How can a small helical protein hold on to a surface where oily patches lie among charged and polar side chains? That is the problem posed by this site on ATP synthase subunit delta from Gammaproteobacteria. A binder has to cover aromatic and aliphatic groups without stranding their polar neighbours away from water.

The target sequence: MAELSTLARPYAKAAFEYAREHNALAQWSQQLATAAAVAANEGMDSVLDNPSLTDEQQAQTMNEVCGDATGQEVKNFISILASNKRLSLLPVIADQFELLKSNLEKSVNVEVVSAFDLSEETANRLADVLGRKLEREVKVSTSTDQDLLGGVLIRAGDLVIDGSVRGRLNKLAEAMNS

The starting design, a 67-residue minibinder: QSLEDFPPGDQGLVARIFMLEREKEARMNSPEGLMAQRVILELAMKPEGATAELRAQLAEVLRKMRQ

The predicted pose of the binder on its target:
């Protein structure tokens, strides 16, 4: 089960990023759900597991059964999956696509606390890097706290990166009192 | 651009940004990252819209995957 999720992840991420770039997340969501349902159908197992069929023949069968329910870009995606022998992963891929879509819709506020005022350029660059790392829309707010003595504290939901001088001194003090 | 090009007050955050960017680059060059990039490029090259730049990008990804 964990192995299937790992194998599916690059395909789900690729589909998600492609759909996002083309403003087609809703369309891909619906069409991948259809393709996943077809791939999960008991009758389709005999096609997808048949060693006598070529990858192209399996893709053609999937795309014929989906018919007009899938557009050309999703049909192309199905052909790519077939060439990599991953058609059976469609249900897992669709599930991971929906998770990525749900996470994107839940934007996260990132609080950056610094000992000094931050430039807009630096804050924007941080937002871009964190958005790609968290795979979410990121809104960065900044504040200055001279009590940090230096460095930065970054807080994004449960994620905390404490690179401040104050944080390092507190950890050292705790270790010395043990 | 180097860390020293930024004001002293920004340097702690900029160092953190550089570290996160290196982590992103490492993930993009992982087997999973390279496969995702390949699939995106293959989707973008269908139908007849492939450009020399897209072909060059795909060739580089395939080269890295063979390493």
């Amino acid at each position: 089960m964990a192995e299937l999720s790992t194998l599916a992840r690059p395909y789900a991420k690729a589909a998600f990023e492609y759909a996002r770039e083309h403003n087609a997340l809703a369309q891909w969501s619906q069409q991948l759900a259809t393709a996943a349902a077809v791939a999960a159908n008991e009758g389709m197992d005999s096609v997808l597991d048949n060693p006598s069929l070529t990858d192209e023949q399996q893709a053609q069968t999937m795309n014929e059964v989906c018919g007009d329910a899938t557009g050309q870009e999703v049909k192309n995606f199905i052909s790519i999956l077939a060439s990599n022998k991953r058609l059976s992963l469609l249900p897992v891929i669709a599930d991971q696509f929906e998770l990525l879509k749900s996470n994107l819709e839940k934007s996260v506020n990132v609080e950056v606390v610094s000992a000094f005022d931050l430039s807009e350029e630096t804050a924007n660059r941080l937002a871009d890097v964190l958005g790609r790392k968290l795979e979410r829309e990121v809104k960065v707010s900044t504040s200055t706290d001279q009590d940090l003595l230096g460095g930065v504290l970054i807080r994004a939901g449960d994620l905390v990166i404490d690179g401040s001088v104050r944080g390092r001194l507190n950890k050292l003090a705790e270790a010395m009192n043990s | 651009q180097s860390l020293e090009d930024f004001p002293p007050g920004d340097q702690g955050l900029v160092a953190r940004i550089f570290m996160l960017e290196r982590e992103k680059e490492a993930r993009m060059n992982s087997p999973e990252g390279l496969m995702a990039q390949r699939v995106i490029l293959e989707l973008a090259m269908k139908p007849e819209g492939a450009t020399a730049e897209l072909r060059a990008q795909l060739a580089e990804v395939l080269r890295k995957m063979r390493q």

Every structure here is predicted, and every binding outcome is inferred from those models rather than measured.

The binder's first helix lies along the target from Leu118 to Lys133, while its second crosses a patch that includes target Tyr11, Tyr18, Phe77 and Ile80. Each mutant is built on and compared with the template, the best design so far. Replacements always refer to the binder.

Problem: Binder Pro47, in the second helix, makes no consistent contact with the target. What does Pro47Asn do?

Solution: Predicted binding is much stronger, and this mutant becomes the template. The asparagine hydrogen-bonds to target Tyr18 and Asn76 and rests against Glu73. Nearby, binder Glu48 gains hydrogen bonds to target Tyr18 and His22, and binder Lys46 reaches target Ile80. An amide can both donate and accept hydrogen bonds, which probably suits this polar rim, and removing proline may also relax the helix.

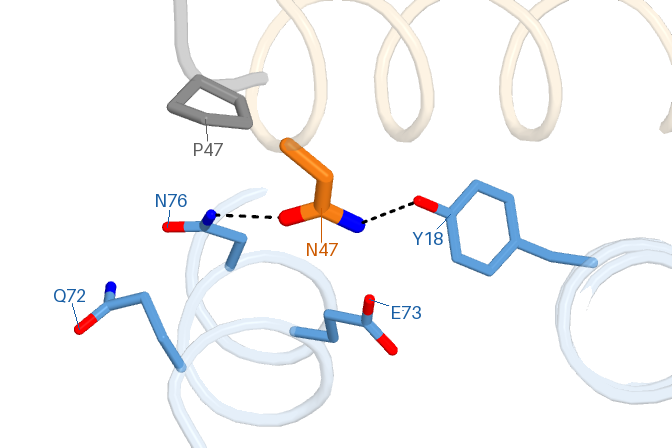
Pro47Asn near target Tyr18, Glu73 and Asn76, with the old binder laid onto the new pose, the old side chain gray, the new one orange and target residues blue. The close-ups each come from a single predicted structure, whose polar contacts are dashed; the description keeps to bonds found in a majority of the models.

Problem: Binder Leu43, a turn earlier, sits among target Tyr18, Trp28, Asn76, Phe77 and Ile80. How does Leu43Val fare?

Solution: It is predicted to weaken binding greatly. Valine still meets target Tyr18, Phe77 and Ile80 but no longer reaches Trp28 or Asn76. Binder Glu32 also loses its salt bridge to target Arg9, and binder Glu48 its hydrogen bond to target Tyr18. The shorter side chain probably underfills the pocket.

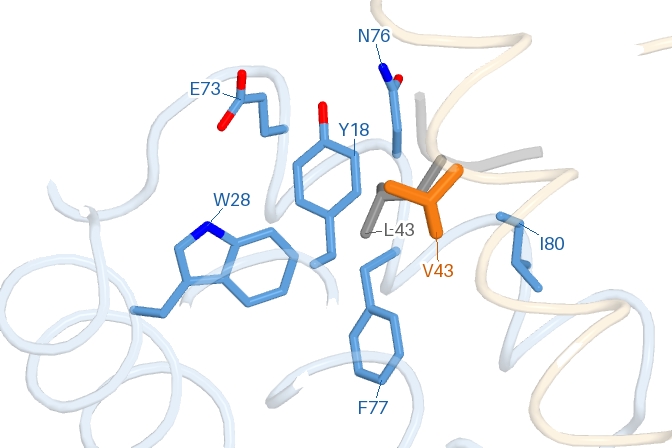
Leu43Val among target Tyr18, Trp28, Asn76, Phe77 and Ile80.

Problem: The template's Asn47 hydrogen-bonds to target Tyr18 and Asn76. What happens with Asn47Leu?

Solution: Predicted binding is far weaker. The mutant cannot be placed reliably on the target, so its contacts are unknown. Leucine is close to asparagine in size but lacks the amide, which suggests that the hydrogen bonds matter.

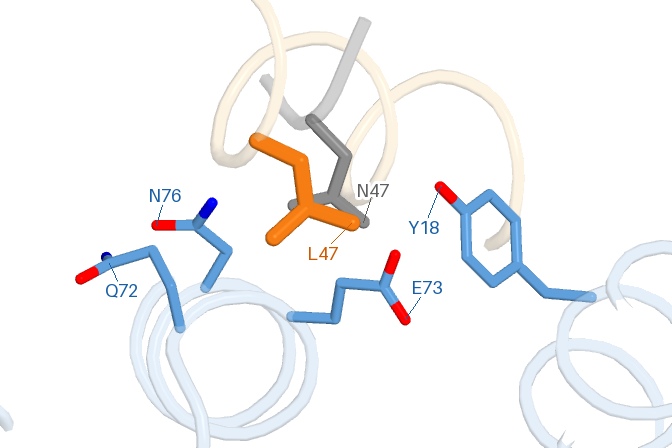
Asn47Leu laid onto the template's pose, near target Tyr18, Glu73 and Asn76.

Problem: Binder Leu43 occupies the pocket lined by target Tyr18, Trp28 and Phe77. What is the effect of Leu43Arg?

Solution: This replacement is predicted to weaken binding sharply, and no trustworthy model of the complex emerges. Arginine would bring a bulky, charged group into a largely nonpolar hollow, where shedding its water is likely to be costly.

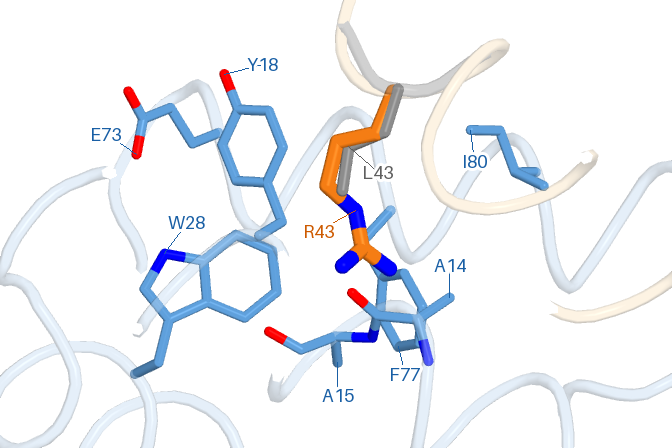
Leu43Arg laid onto the template's pose, among target Tyr18, Trp28, Phe77 and Ile80.

Problem: The same leucine also touches target Asn76 and Ile80. What about Leu43Lys?

Solution: Again predicted binding is much weaker, with no dependable placement. Lysine is slimmer than arginine, so their shared charge is a plausible cause. The template keeps its leucine.

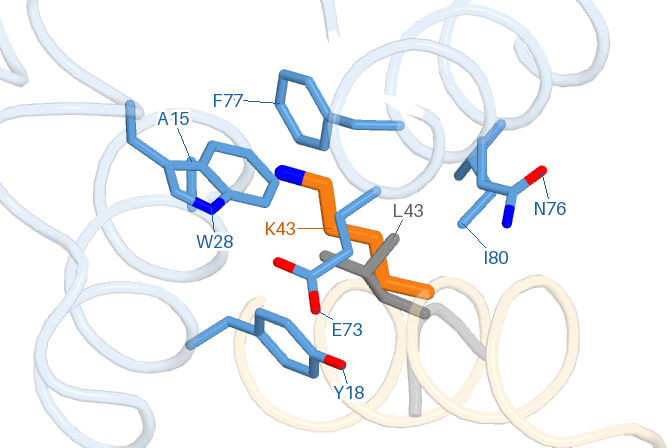
Leu43Lys laid onto the template's pose, among target Tyr18, Trp28, Asn76, Phe77 and Ile80.

Problem: Besides making hydrogen bonds, binder Asn47 lies against target Tyr18 and Glu73. How does Asn47Tyr compare?

Solution: It is predicted to weaken binding substantially, and the model is too uncertain to show contacts. Tyrosine can form hydrogen bonds, but its hydroxyl sits at the far end of a rigid ring, probably in the wrong place to stand in for the compact amide.

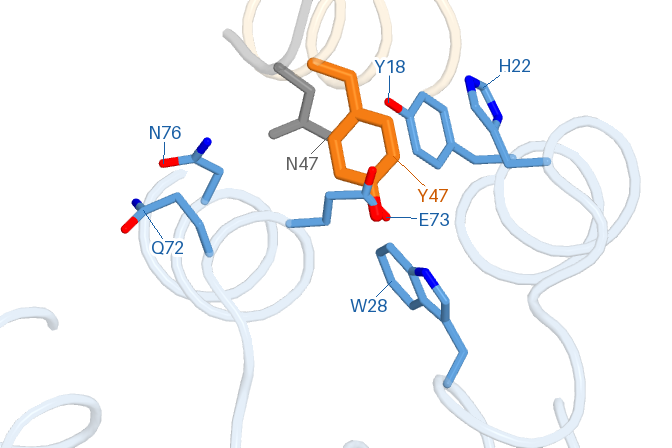
Asn47Tyr laid onto the template's pose, near target Tyr18, His22, Glu73 and Asn76.

Problem: In the first helix, binder Asp10 hydrogen-bonds to the side chain and backbone of target Ser119. What does Asp10Val do?

Solution: Predicted binding is about the same, so the template stands. Valine trades the hydrogen bonds for nonpolar contact with target Leu118 and Val152, while binder Leu13 and Ile17 lose touch with target Thr122 and Arg125, respectively. The gains and losses may simply cancel.

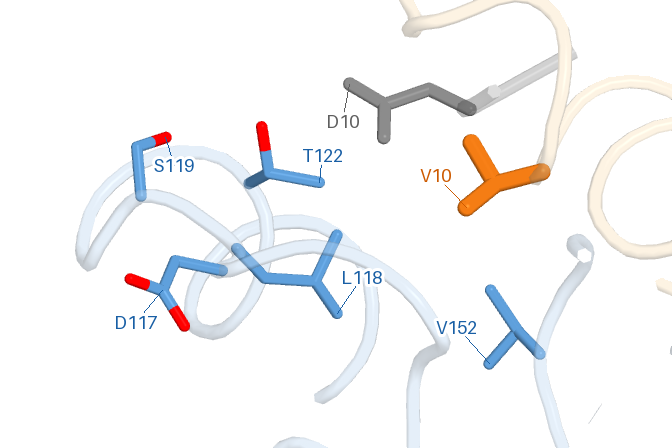
Asp10Val beside target Leu118, Ser119, Thr122 and Val152.

Problem: Binder Arg38, in the second helix, only grazes target Asn84. What follows from Arg38Thr?

Solution: There is little change in predicted binding, and arginine stays. Threonine finds no lasting partner on the target, so this position seems to contribute little with either residue.

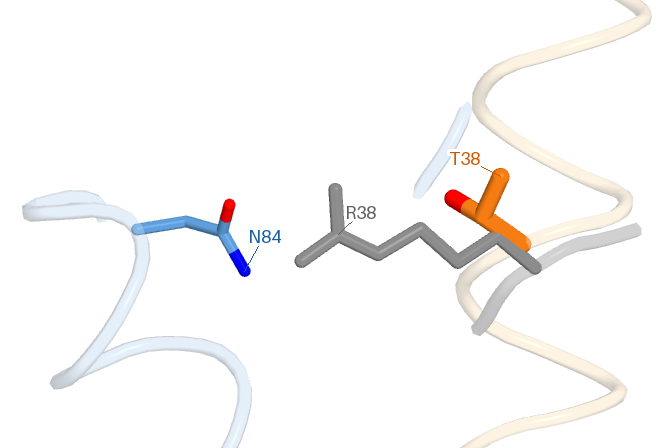
Arg38Thr near target Asn84.

Problem: Binder Leu13, in the first helix, nestles against target Leu118, Thr122, Leu126 and Val152. How does Leu13Val fare?

Solution: It is predicted to strengthen binding and joins the template. Valine touches the same target residues, so the contacts alone do not explain the gain. A smaller hydrophobic side chain may fit this patch more comfortably.

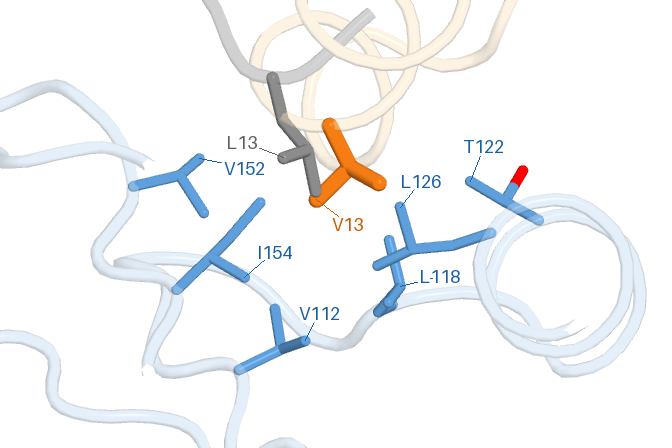
Leu13Val among target Leu118, Thr122, Leu126 and Val152.

Problem: Further along that helix, binder Phe18 brushes target Arg125, and binder Leu20 lies against target Val129, Leu130 and Lys133. What do Phe18Tyr and Leu20Ile do together?

Solution: Predicted binding hardly moves, and neither is kept. Each new residue has the same partners as the old one, although binder Val13 loses contact with target Val152. Both replacements are conservative, which may be why the pair is tolerated.

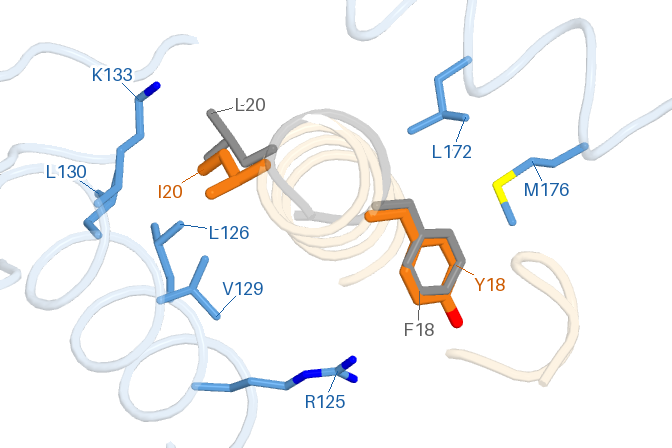
Leu20Ile and Phe18Tyr near target Arg125, Val129, Leu130 and Lys133.

Problem: In the template, Lys24 of the first helix has no stable target contact, while Ile40 of the second touches target Ala14 and Glu17. What comes of combining Lys24Ile and Ile40Lys?

Solution: Predicted binding is stronger, and both enter the template. Binder Ile24 leans on target Arg132 and Lys133, whose backbones now accept hydrogen bonds from binder Arg27. Binder Lys40 keeps the old contacts and adds a salt bridge to target Glu21. Removing a positive charge near a basic stretch and adding one near an acidic patch could both help, but their contributions cannot be separated.

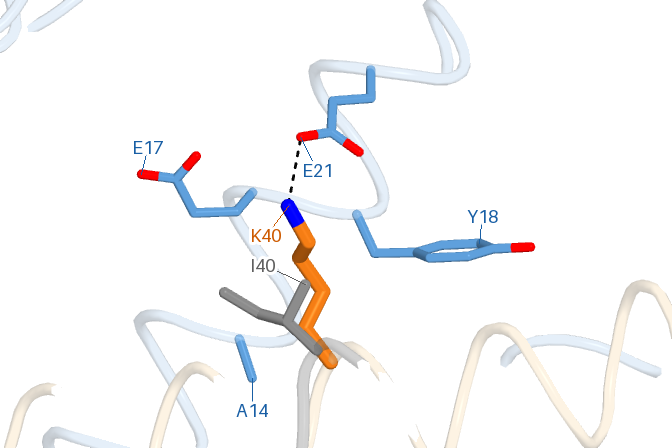
Ile40Lys beside target Ala14, Glu17, Tyr18 and Glu21.

Problem: Binder Ala36, in the second helix, touches target Pro10 and Lys13. What does Ala36Glu do?

Solution: It leaves predicted binding essentially unchanged, and alanine stays. Glutamate adds contact with target Ala14 but forms no salt bridge with Lys13. Binder Arg27 loses its hydrogen bonds to the target backbone and sits near the like-charged target Lys13, and binder Leu20 parts from target Lys133. Any local gain may be offset by these shifts.

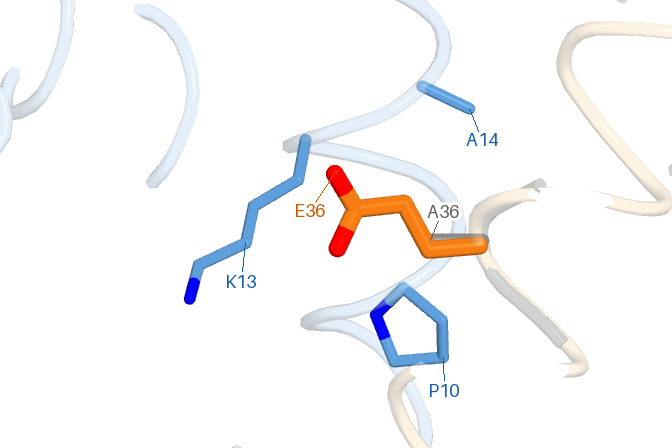
Ala36Glu against target Pro10, Lys13 and Ala14.

Problem: Binder Phe6, in a loop, skims target Arg125, and binder Arg16, in the first helix, meets target Ile154. How do Phe6Tyr and Arg16Tyr fare as a pair?

Solution: Predicted binding is similar, so the template is retained. Binder Tyr6 makes no regular contact, whereas Tyr16 spreads over target Leu126, Ile154 and Ile161. Binder Met35 loses contact with target Tyr11, which may cancel any benefit of the wider nonpolar coverage.

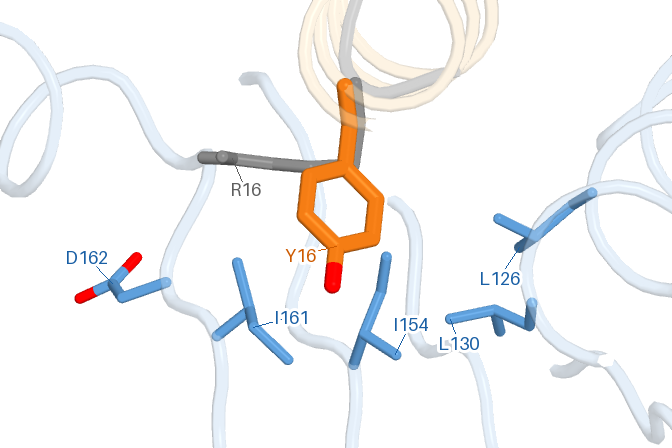
Arg16Tyr near target Leu126, Ile154 and Ile161.

Problem: Binder Lys46, in the second helix, lies across target Asn76 and Ile80. What happens with Lys46Leu?

Solution: The replacement is predicted to make little difference to binding and is not kept. Leucine touches the same residues, suggesting that lysine contributes here mainly through its hydrocarbon stem.

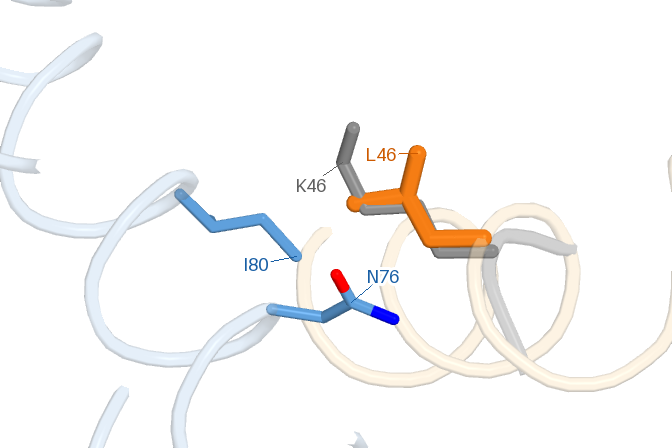
Lys46Leu beside target Asn76 and Ile80.

Problem: In the first helix, binder Val14 just reaches target Thr122, and binder Ile24 rests on target Arg132 and Lys133. What is the effect of Val14Tyr with Ile24Gln?

Solution: Predicted binding holds roughly level, and the template stays. The tyrosine meets target Thr122 and hydrogen-bonds to it, while the glutamine only brushes target Arg132. Contacts lapse between binder Asp10 and target Thr122, binder Val13 and target Leu126, and binder Arg27 and the backbone of target Arg132. The replacements may offset each other, or each may matter little.

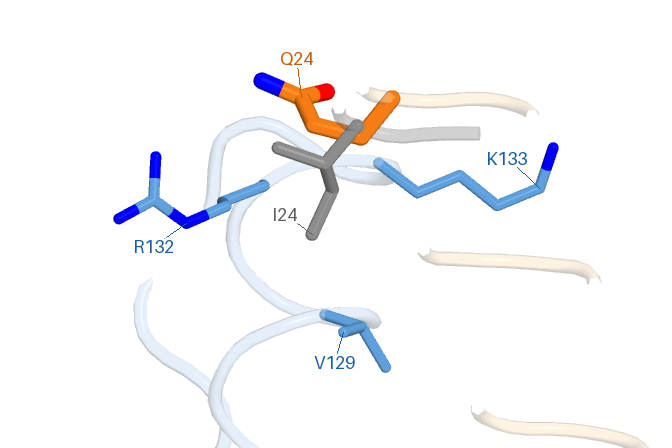
Ile24Gln near target Val129, Arg132 and Lys133.

Problem: The binder's own Glu21, in the first helix, forms a salt bridge with target Arg125. What does Glu21Phe do?

Solution: Predicted binding is much weaker. The ring settles against target Val129 and Leu130, and the binder shifts. Its loop residues Asp5 and Phe6 engage target Arg125, but binder Val13 leaves target Thr122 and Leu126, and binder Ile17 leaves target Arg125. The salt bridge probably helps align the helix, and the ring's preference for nonpolar surface may pull it out of place.

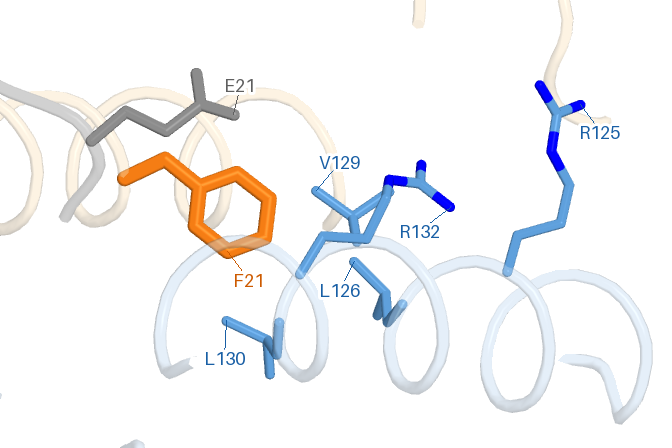
Glu21Phe near target Arg125, Val129 and Leu130.

Problem: Binder Asp10 touches target Leu118 and hydrogen-bonds to target Ser119 and Thr122, while binder Asn47 hydrogen-bonds to target Tyr18 and Asn76. What comes of Asp10Leu with Asn47Phe?

Solution: The pair is predicted to weaken binding and is set aside. The leucine touches only target Leu118, and the phenylalanine only target Glu73. Binder Glu48 loses its hydrogen bonds to target Tyr18 and His22, and binder Val13 slips off target Leu126. Earlier mutants make the loss of asparagine the likelier cause, though this one does not isolate it.

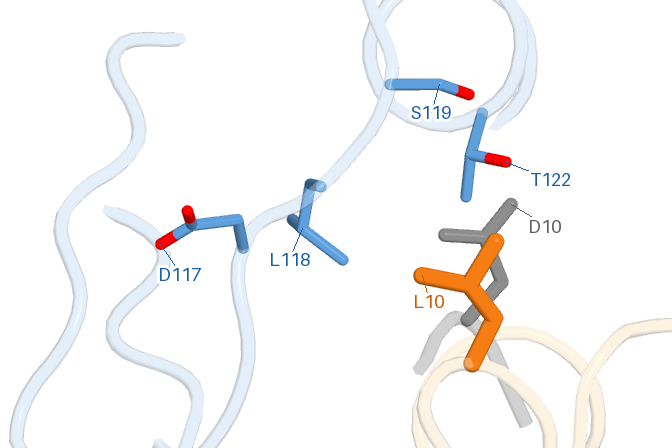
Asp10Leu beside target Leu118, Ser119 and Thr122.

The best design overall carries Pro47Asn, Leu13Val, Lys24Ile and Ile40Lys. Its predicted binding is much stronger than that of the starting design, and its interface is modelled with confidence.

Its sequence: QSLEDFPPGDQGVVARIFMLEREIEARMNSPEGLMAQRVKLELAMKNEGATAELRAQLAEVLRKMRQ

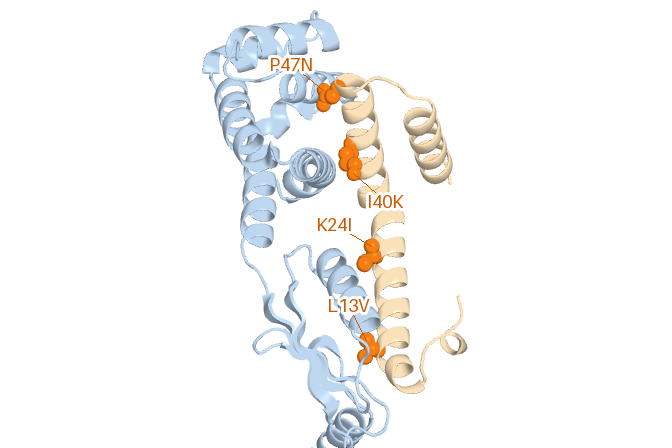
The whole final complex, with the target pale blue, the binder pale orange and the side chains that differ from the start shown as orange spheres.

On the binder's second helix, the predictions favor a hydrophobic anchor beside a polar one. Leucine at position 43 fills the pocket formed by target Tyr18, Trp28, Phe77 and Ile80, and asparagine at 47 links target Tyr18 and Asn76, supported by binder Glu48. On the first helix, they favor a compact hydrophobic residue at 13 and a glutamate at 21 to pair with target Arg125, while binder Ile17 and Leu20 cover the surface around target Val129. Isoleucine at 24 and lysine at 40 are favored as a pair, facing basic and acidic parts of the target, respectively.

Binder positions 10, 36, 38 and 46 tolerate the single replacements tried. The changes to avoid, according to the predictions, are a shorter or positively charged side chain at 43, proline, leucine or an aromatic ring at 47, and a nonpolar ring in place of the salt bridge at 21.